Designing a minibinder against Outer membrane protein II

The surface this binder covers on Outer membrane protein II, from Candidatus Accumulibacter, is a beta-sheet face together with its edge and an adjoining helix. The binder has 83 residues and meets it with two helices and a short terminal strand.

Target sequence, possibly one domain of the protein: MLRPEGKKKLDEVAAKSKQIKLEVILAVGHTDRFGSLAHNMKLSERRAAAVKTYLVSKGVDANRIYTEGKGPKNPVTKPDQCPGKKATKQVIECLQPDRRVDIELIGTK

Starting binder: SNEEQKRIYNELFNEFIKLEFERLHLKTSGKPLTSEQKFDFQEKLKNIQRKVEKLKDSPERERLLEIIKNRLQPEGQESVYQQ

Computed backbone of the complex, before any changes:
Amino acid sequence: MLRPEGKKKLDEVAAKSKQIKLEVILAVGHTDRFGSLAHNMKLSERRAAAVKTYLVSKGVDANRIYTEGKGPKNPVTKPDQCPGKKATKQVIECLQPDRRVDIELIGTK
Amino acid sequence: SNEEQKRIYNELFNEFIKLEFERLHLKTSGKPLTSEQKFDFQEKLKNIQRKVEKLKDSPERERLLEIIKNRLQPEGQESVYQQ
Repeated sequence: MLRPEGKKKLDEVAAKSKQIKLEVILAVGHTDRFGSLAHNMKLSERRAAAVKTYLVSKGVDANRIYTEGKGPKNPVTKPDQCPGKKATKQVIECLQPDRRVDIELIGTK
Repeated sequence: SNEEQKRIYNELFNEFIKLEFERLHLKTSGKPLTSEQKFDFQEKLKNIQRKVEKLKDSPERERLLEIIKNRLQPEGQESVYQQ
């Protein structure tokens, strides 16, 4: 579910949340364009939920974490960056940046 | 009543969260925010601020007002991406 590289970044997020007067964390899950919309919405929601669960395990207050799934709706790859109509190995690897969770920390100084 | 004030607070806090999700989506869409989008966000946030200011004094009210004041300034935002 969470890869070691992702856990390291989330450990940094958890540590940063303790250095500021944290009020809210937003986590938004995303997918690449392949698969049904319904599947990708659910998958993206599960990705965001996994991030929340991990952050809670690191001591972040669950009541401050808000999650959302956006499926494939907000890619970071450009429309022509990963061309192809089918999910070939090359296209799937190219679309890795879109398979992500965006995190925003909102706090006061 | 206290229950009514709490309900209104929860509605305004949820409105704030929804607006911040909207802003985050715009920020991560791969396009710079337009001046119109920045202005629209600021105006929506100020509208929430005005509604919160009408609530009865409470620690929650003061905390949300502080958060909103900070978000109206140019700095104080962070984004983290993971795969």

All structures and binding outcomes here come from computation, not measurement. Each variant is built on, and compared with, the working design, meaning the best so far. Mutations are always in the binder.

1. Q: Glu62→Asp shortens a binder helix residue that has no steady target contact. Does the variant outperform the working design at binding? A: No, they are predicted to perform alike. Asp62 also makes no steady contact, which probably explains the tolerance, although the binder's Arg23 loses its salt bridge to target Glu104. The mutation is not kept.

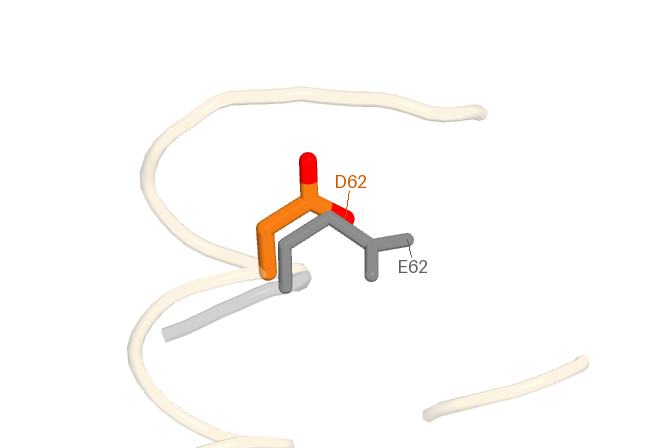
Glu62→Asp, with no target residue near enough to draw; in close-ups the old side chain is gray, the new one orange and target residues blue. The close-ups each come from a single predicted structure, whose polar contacts are dashed; the text follows the consensus of the predictions, so the two can differ.

2. Q: In the binder's first helix, Ile17 rests on target Val24, Leu26 and Tyr66, while loop residue Glu78 forms a salt bridge with target Lys16. How would Ile17→Phe + Glu78→Arg change engagement with the target? A: It greatly weakens predicted engagement, leaving no reliable bound structure. The ring may crowd the sheet, or arginine may repel Lys16; the pair cannot separate these possibilities.

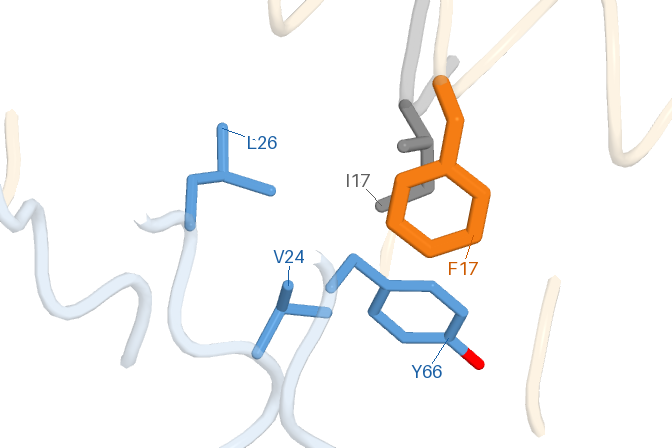
Ile17→Phe beside target Val24, Leu26 and Tyr66.

3. Q: Phe21, in the first helix, spreads over target Leu26, Val28, Tyr66, Thr67 and Glu68. Does Phe21→Leu make the association less stable? A: No, modelled stability is about the same. Leu21 reaches only Leu26 and Glu68, but the binder's Leu24 picks up target Val28 and Ile103, perhaps compensating for the smaller side chain. Phe21 stays.

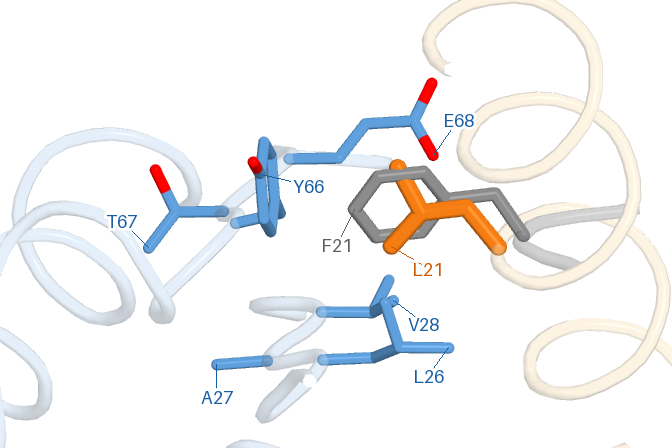
Phe21→Leu with target Leu26, Val28, Tyr66 and Glu68.

4. Q: The binder's Phe13 lies against target Val24 and Tyr66, and Arg63, in its third helix, forms a salt bridge with target Glu23. Is Phe13→Asn + Arg63→Asn a gain or a loss for binding? A: Seemingly a loss, by prediction. Asn13 only grazes Tyr66, and Asn63 holds Glu23 by a hydrogen bond without the charge pairing. Either the missing ring or the missing charge could be responsible.

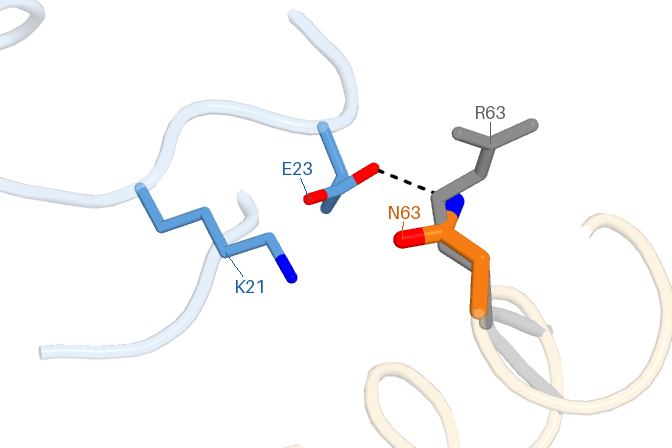
Arg63→Asn near target Lys21 and Glu23.

5. Q: The binder's Arg23 pairs with target Glu104, and its third-helix Asn70 brushes target Gly107 and Thr108. Does Arg23→Lys + Asn70→Leu disrupt the association? A: Yes, predicted association suffers. Leu70 settles on Thr108, but Lys23 finds no steady partner. The binder also shifts, taking its Phe13 off target Val24, so the cost may be spread across the interface.

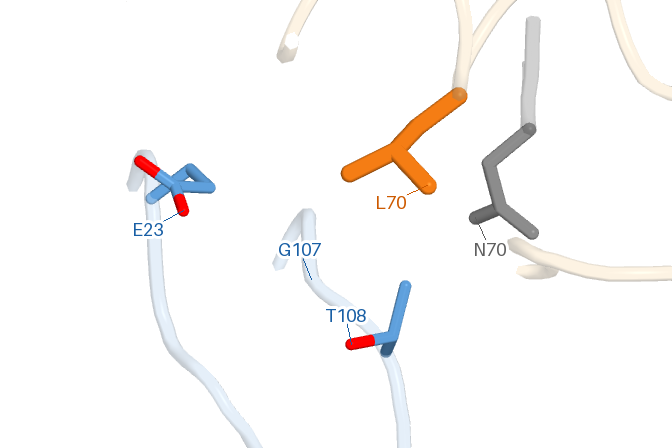
Asn70→Leu with target Glu23, Gly107 and Thr108.

6. Q: Thr28, in the first helix, hydrogen-bonds to target Asp102, and Glu78 pairs with target Lys16. Does Thr28→Arg + Glu78→Tyr outperform the working design? A: No, it is predicted to underperform. Arg28 makes a salt bridge with Asp102, while Tyr78 lies on target Val13 and Leu105 and bonds backbone to backbone with Ile103. However, the Lys16 pairing goes, and the binder's His25 leaves target Val28, Glu68 and Lys70. These losses may outweigh the attractive new contacts.

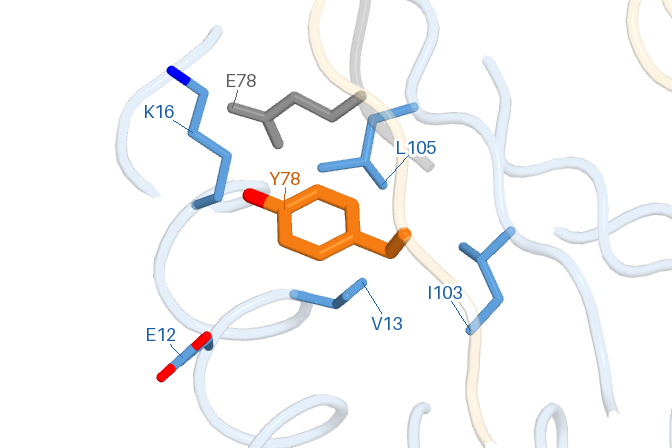
Glu78→Tyr, with the old binder laid onto the new pose, near target Val13, Lys16, Ile103 and Leu105.

7. Q: The first helix's Glu20 leans on target Ile106. How would Glu20→Asp change engagement? A: It sharply weakens computed engagement, and no dependable pose emerges. The charge is unchanged, so length may be what matters: aspartate has less carbon chain to lay against Ile106, and it is also less favorable in a helix.

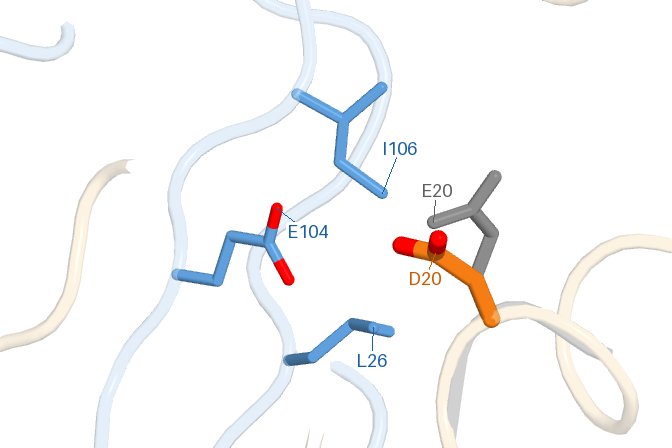
Glu20→Asp among target Leu26, Glu104 and Ile106.

8. Q: Ile17 touches target Val24, Leu26 and Tyr66, and the binder's loop residue Gln77 skims target Glu104. Does Ile17→Val + Gln77→Asn make the association less stable? A: No, it is predicted to become more stable. Val17 keeps only Tyr66, and Asn77 has no steady contact. Elsewhere, the binder's Arg63 bonds to the backbone of target Lys21, its Ile67 meets target Gly107, and its Tyr81 meets target Val13. The binder may be seating better overall, though neither mutation can be credited alone. Both enter the working design.

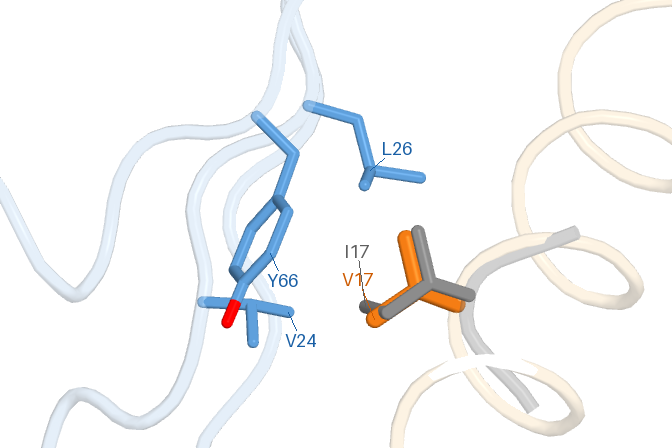
Ile17→Val beside target Val24, Leu26 and Tyr66.

9. Q: In the working design, Gln82 of the terminal strand touches and hydrogen-bonds to target Asp102. Is Gln82→Ile a gain or a loss? A: Seemingly a loss in computed binding. Ile82 turns toward target Gly6, Lys9, Leu10 and Ile103 and makes a backbone bond with Val101. Meanwhile the binder's Tyr81 loses target Val13 and its backbone bond to Ile103. Isoleucine may be pulling the strand into a less favorable alignment, as well as giving up the bond to Asp102.

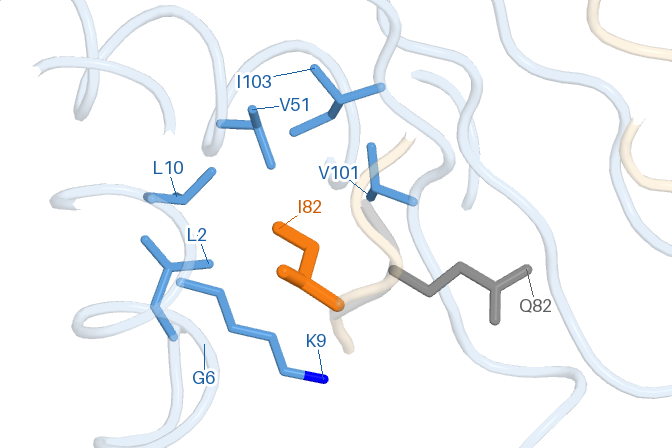
Gln82→Ile with target Gly6, Lys9, Leu10, Val101 and Ile103.

10. Q: The strand's Tyr81 rests on target Val13 and pairs its backbone with target Ile103. Does Tyr81→Thr disrupt the association? A: Yes, in the model it does. Thr81 instead touches target Arg100 and hydrogen-bonds to Asp102 and, through backbone, Lys9. A small polar side chain probably cannot anchor the strand against the target's helix as the ring does.

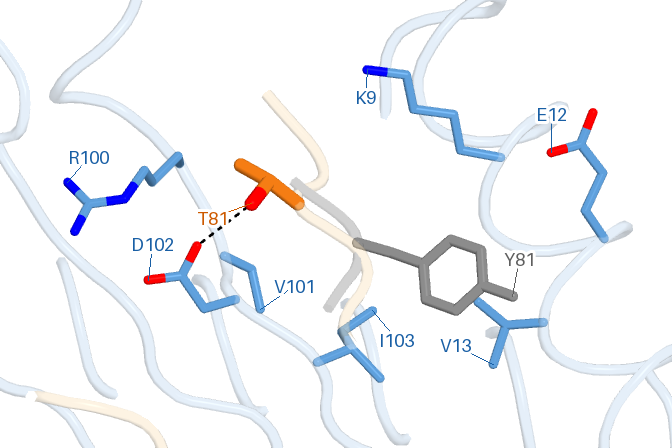
Tyr81→Thr near target Lys9, Val13, Arg100, Asp102 and Ile103.

11. Q: Leu24, in the first helix, presses against target Glu104. Does Leu24→Gln outperform the working design? A: No, it is predicted to underperform badly. Gln24 makes only glancing contact with target Leu26, Val28, Asp102, Ile103 and Glu104, and the binder's Lys27 loses its salt bridge to Glu104. Despite the nearby acids, this spot seems to call for a nonpolar side chain.

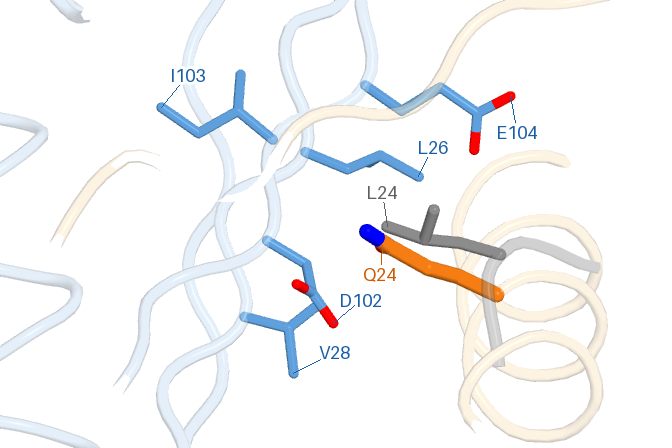
Leu24→Gln over target Leu26, Val28, Asp102, Ile103 and Glu104.

12. Q: Leu24 sits on target Glu104, while Arg63 engages target Lys21, Glu23 and Thr108. How would Leu24→Ala + Arg63→Pro change engagement? A: Predicted engagement becomes far weaker, with no trustworthy complex. Alanine may leave a cavity, and proline removes arginine's polar bonds and can distort a helix. Either might suffice.

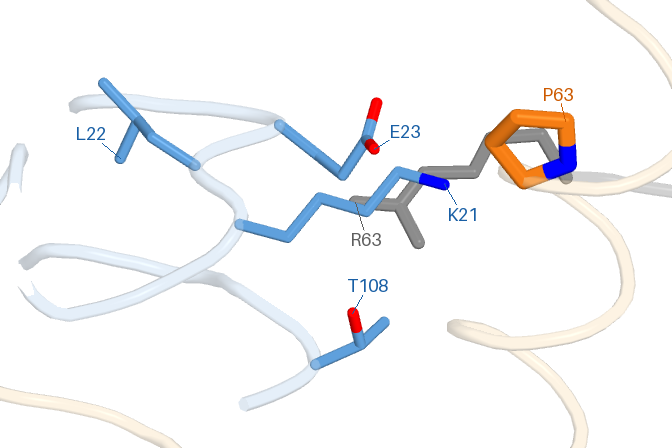
Arg63→Pro near target Lys21, Leu22, Glu23 and Thr108.

13. Q: Leu24→Val puts a shorter nonpolar side chain at the contact with target Glu104. Does it make the association less stable? A: Yes, much less stable in the model. Val24 still touches Glu104, but the binder's Thr28 no longer rests on target Asp102, and its Arg63 and Ile67 lose contacts too. Taken with the glutamine result, this suggests that the site needs leucine's reach and shape as well as its greasiness.

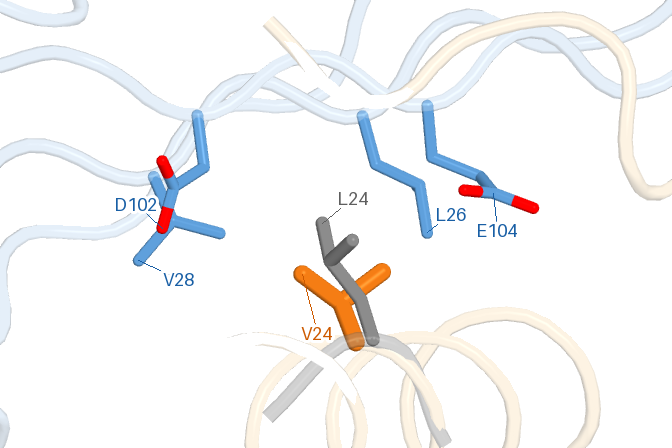
Leu24→Val over target Leu26, Val28, Asp102 and Glu104.

14. Q: Phe21 covers the target patch around Leu26, Val28 and Tyr66, and the third helix's Arg71 pairs with target Glu104 and lies on Ile106. Is Phe21→Asn + Arg71→Val a gain or a loss? A: Seemingly a heavy predicted loss, with no convincing bound arrangement. Asparagine is poorly suited to a largely nonpolar patch and valine cannot form a salt bridge, so both may contribute.

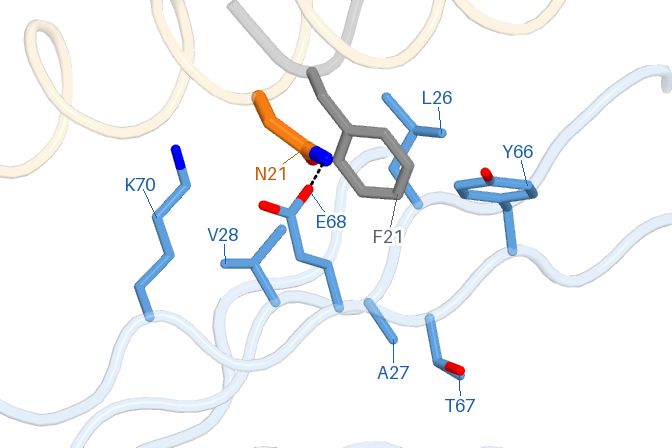
Phe21→Asn with target Leu26, Val28, Tyr66, Glu68 and Lys70.

15. Q: Ser79, in the terminal strand, lightly touches target Ile103, Glu104 and Leu105. Does Ser79→Ile disrupt the association? A: No, it is predicted to promote association. Ile79 nestles against target Lys16, Ile20 and Leu105 and forms a backbone hydrogen bond with Leu105. Isoleucine favors strands, and it probably secures the sheet pairing while filling nonpolar space that serine leaves open. It joins the working design.

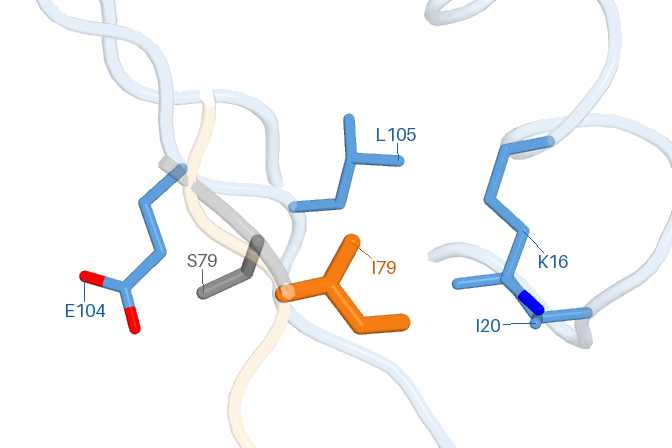
Ser79→Ile among target Lys16, Ile20, Glu104 and Leu105.

16. Q: Phe21 still covers target Leu26, Val28 and Tyr66, and Thr28 now hydrogen-bonds to target Asn74 and Asp102. Does Phe21→Asn + Thr28→Lys outperform the working design? A: No, it falls far short in prediction and yields no reliable pose. Both variants carrying Asn21 fare this way whereas Leu21 is tolerated, which suggests a need for a nonpolar residue, although Asn21 is never tested alone.

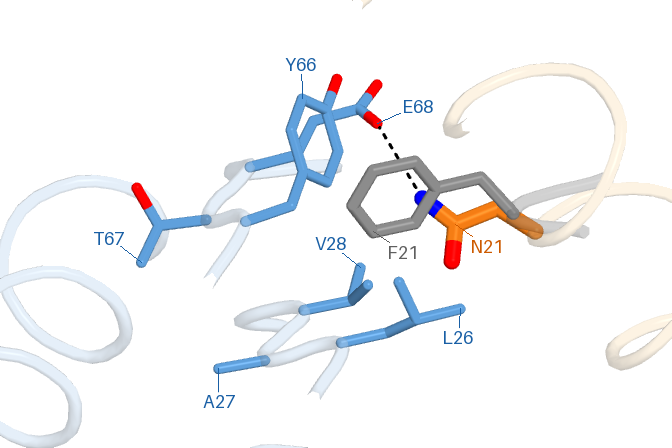
Phe21→Asn against target Leu26, Val28, Tyr66, Thr67 and Glu68.

17. Q: The binder's Asn70 now rests on target Thr108. How would Asn70→Lys change engagement? A: It greatly weakens modelled engagement. The new lysine still touches Thr108, but the binder's Arg63 loses its bond to that residue and sits near the like-charged target Arg64. The binder's Ile79 also leaves target Lys16. These scattered changes do not clearly explain so large a drop.

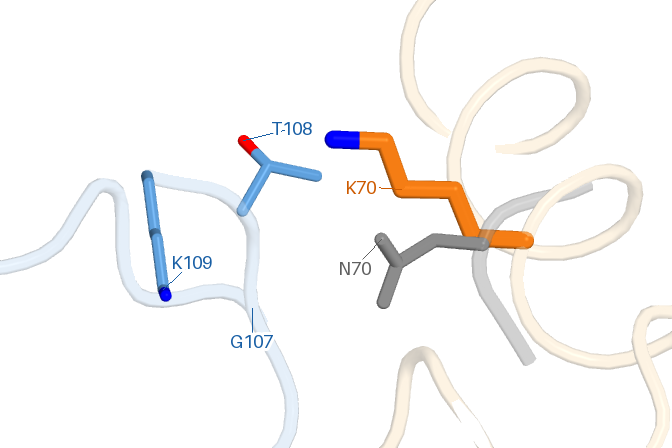
Asn70→Lys near target Gly107, Thr108 and Lys109.

18. Q: His25, in the first helix, touches target Val28 and Lys70 and hydrogen-bonds to Glu68 and, through backbone, Asn74. Does His25→Ile make the association less stable? A: No, predicted stability rises. Ile25 gives up those hydrogen bonds and fits against Val28, Lys70 and Asn74. The binder's Thr28 gains a backbone bond with target Arg100, and its Gln83 engages target Gly6 and Leu10. Nonpolar packing appears to be worth more here than histidine's polar bonds. The mutation is kept.

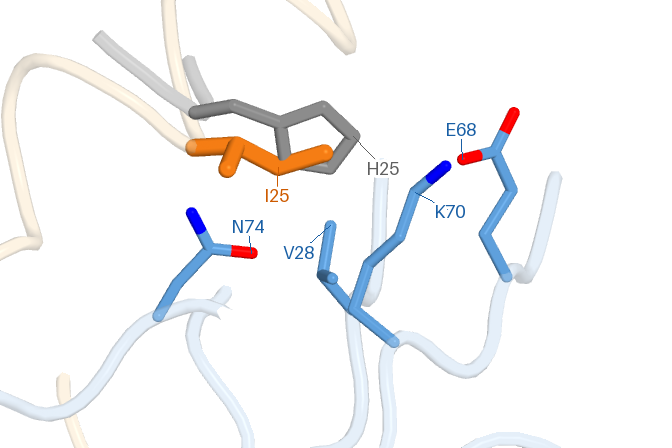
His25→Ile with target Val28, Glu68, Lys70 and Asn74.

The best design overall carries Ile17→Val + His25→Ile + Gln77→Asn + Ser79→Ile. It is predicted to bind far better than the starting binder, and its interface is modelled with confidence.

Final binder: SNEEQKRIYNELFNEFVKLEFERLILKTSGKPLTSEQKFDFQEKLKNIQRKVEKLKDSPERERLLEIIKNRLQPEGNEIVYQQ

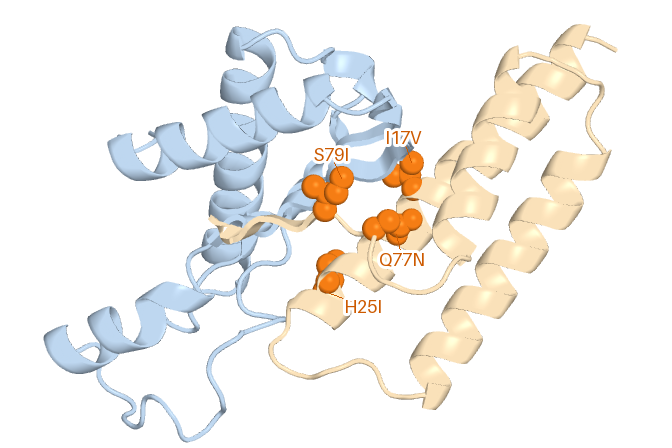
The final complex, with the target pale blue, the binder pale orange and side chains that differ from the start as orange spheres.

What does this target want from a binder? On the sheet face around target Val24, Leu26, Val28 and Tyr66, the predictions favor a nonpolar helix surface: Phe13 and Val17, phenylalanine or leucine at 21, leucine specifically at 24, and isoleucine at 25. Along the sheet edge, they favor a strand that pairs with target Val101, Ile103 and Leu105. The binder's Ile79 and Tyr81 supply bulk toward the target's helix, while its Gln82 stays polar for target Asp102.

Around this core, the favored design meets target acids with complementary groups: Lys27 and Arg71 for Glu104, Arg63 for Glu23, and Thr28 for Asp102. These positions are changed only in pairs or not at all, so their individual worth is less certain.

The predictions argue against shortening the binder's Glu20, shrinking Leu24 or making it polar, and placing lysine at 70, threonine at 81 or isoleucine at 82. Asparagine at 21 is also suspect. Above all, they favor mutations that fit without dislodging the contacts already in place.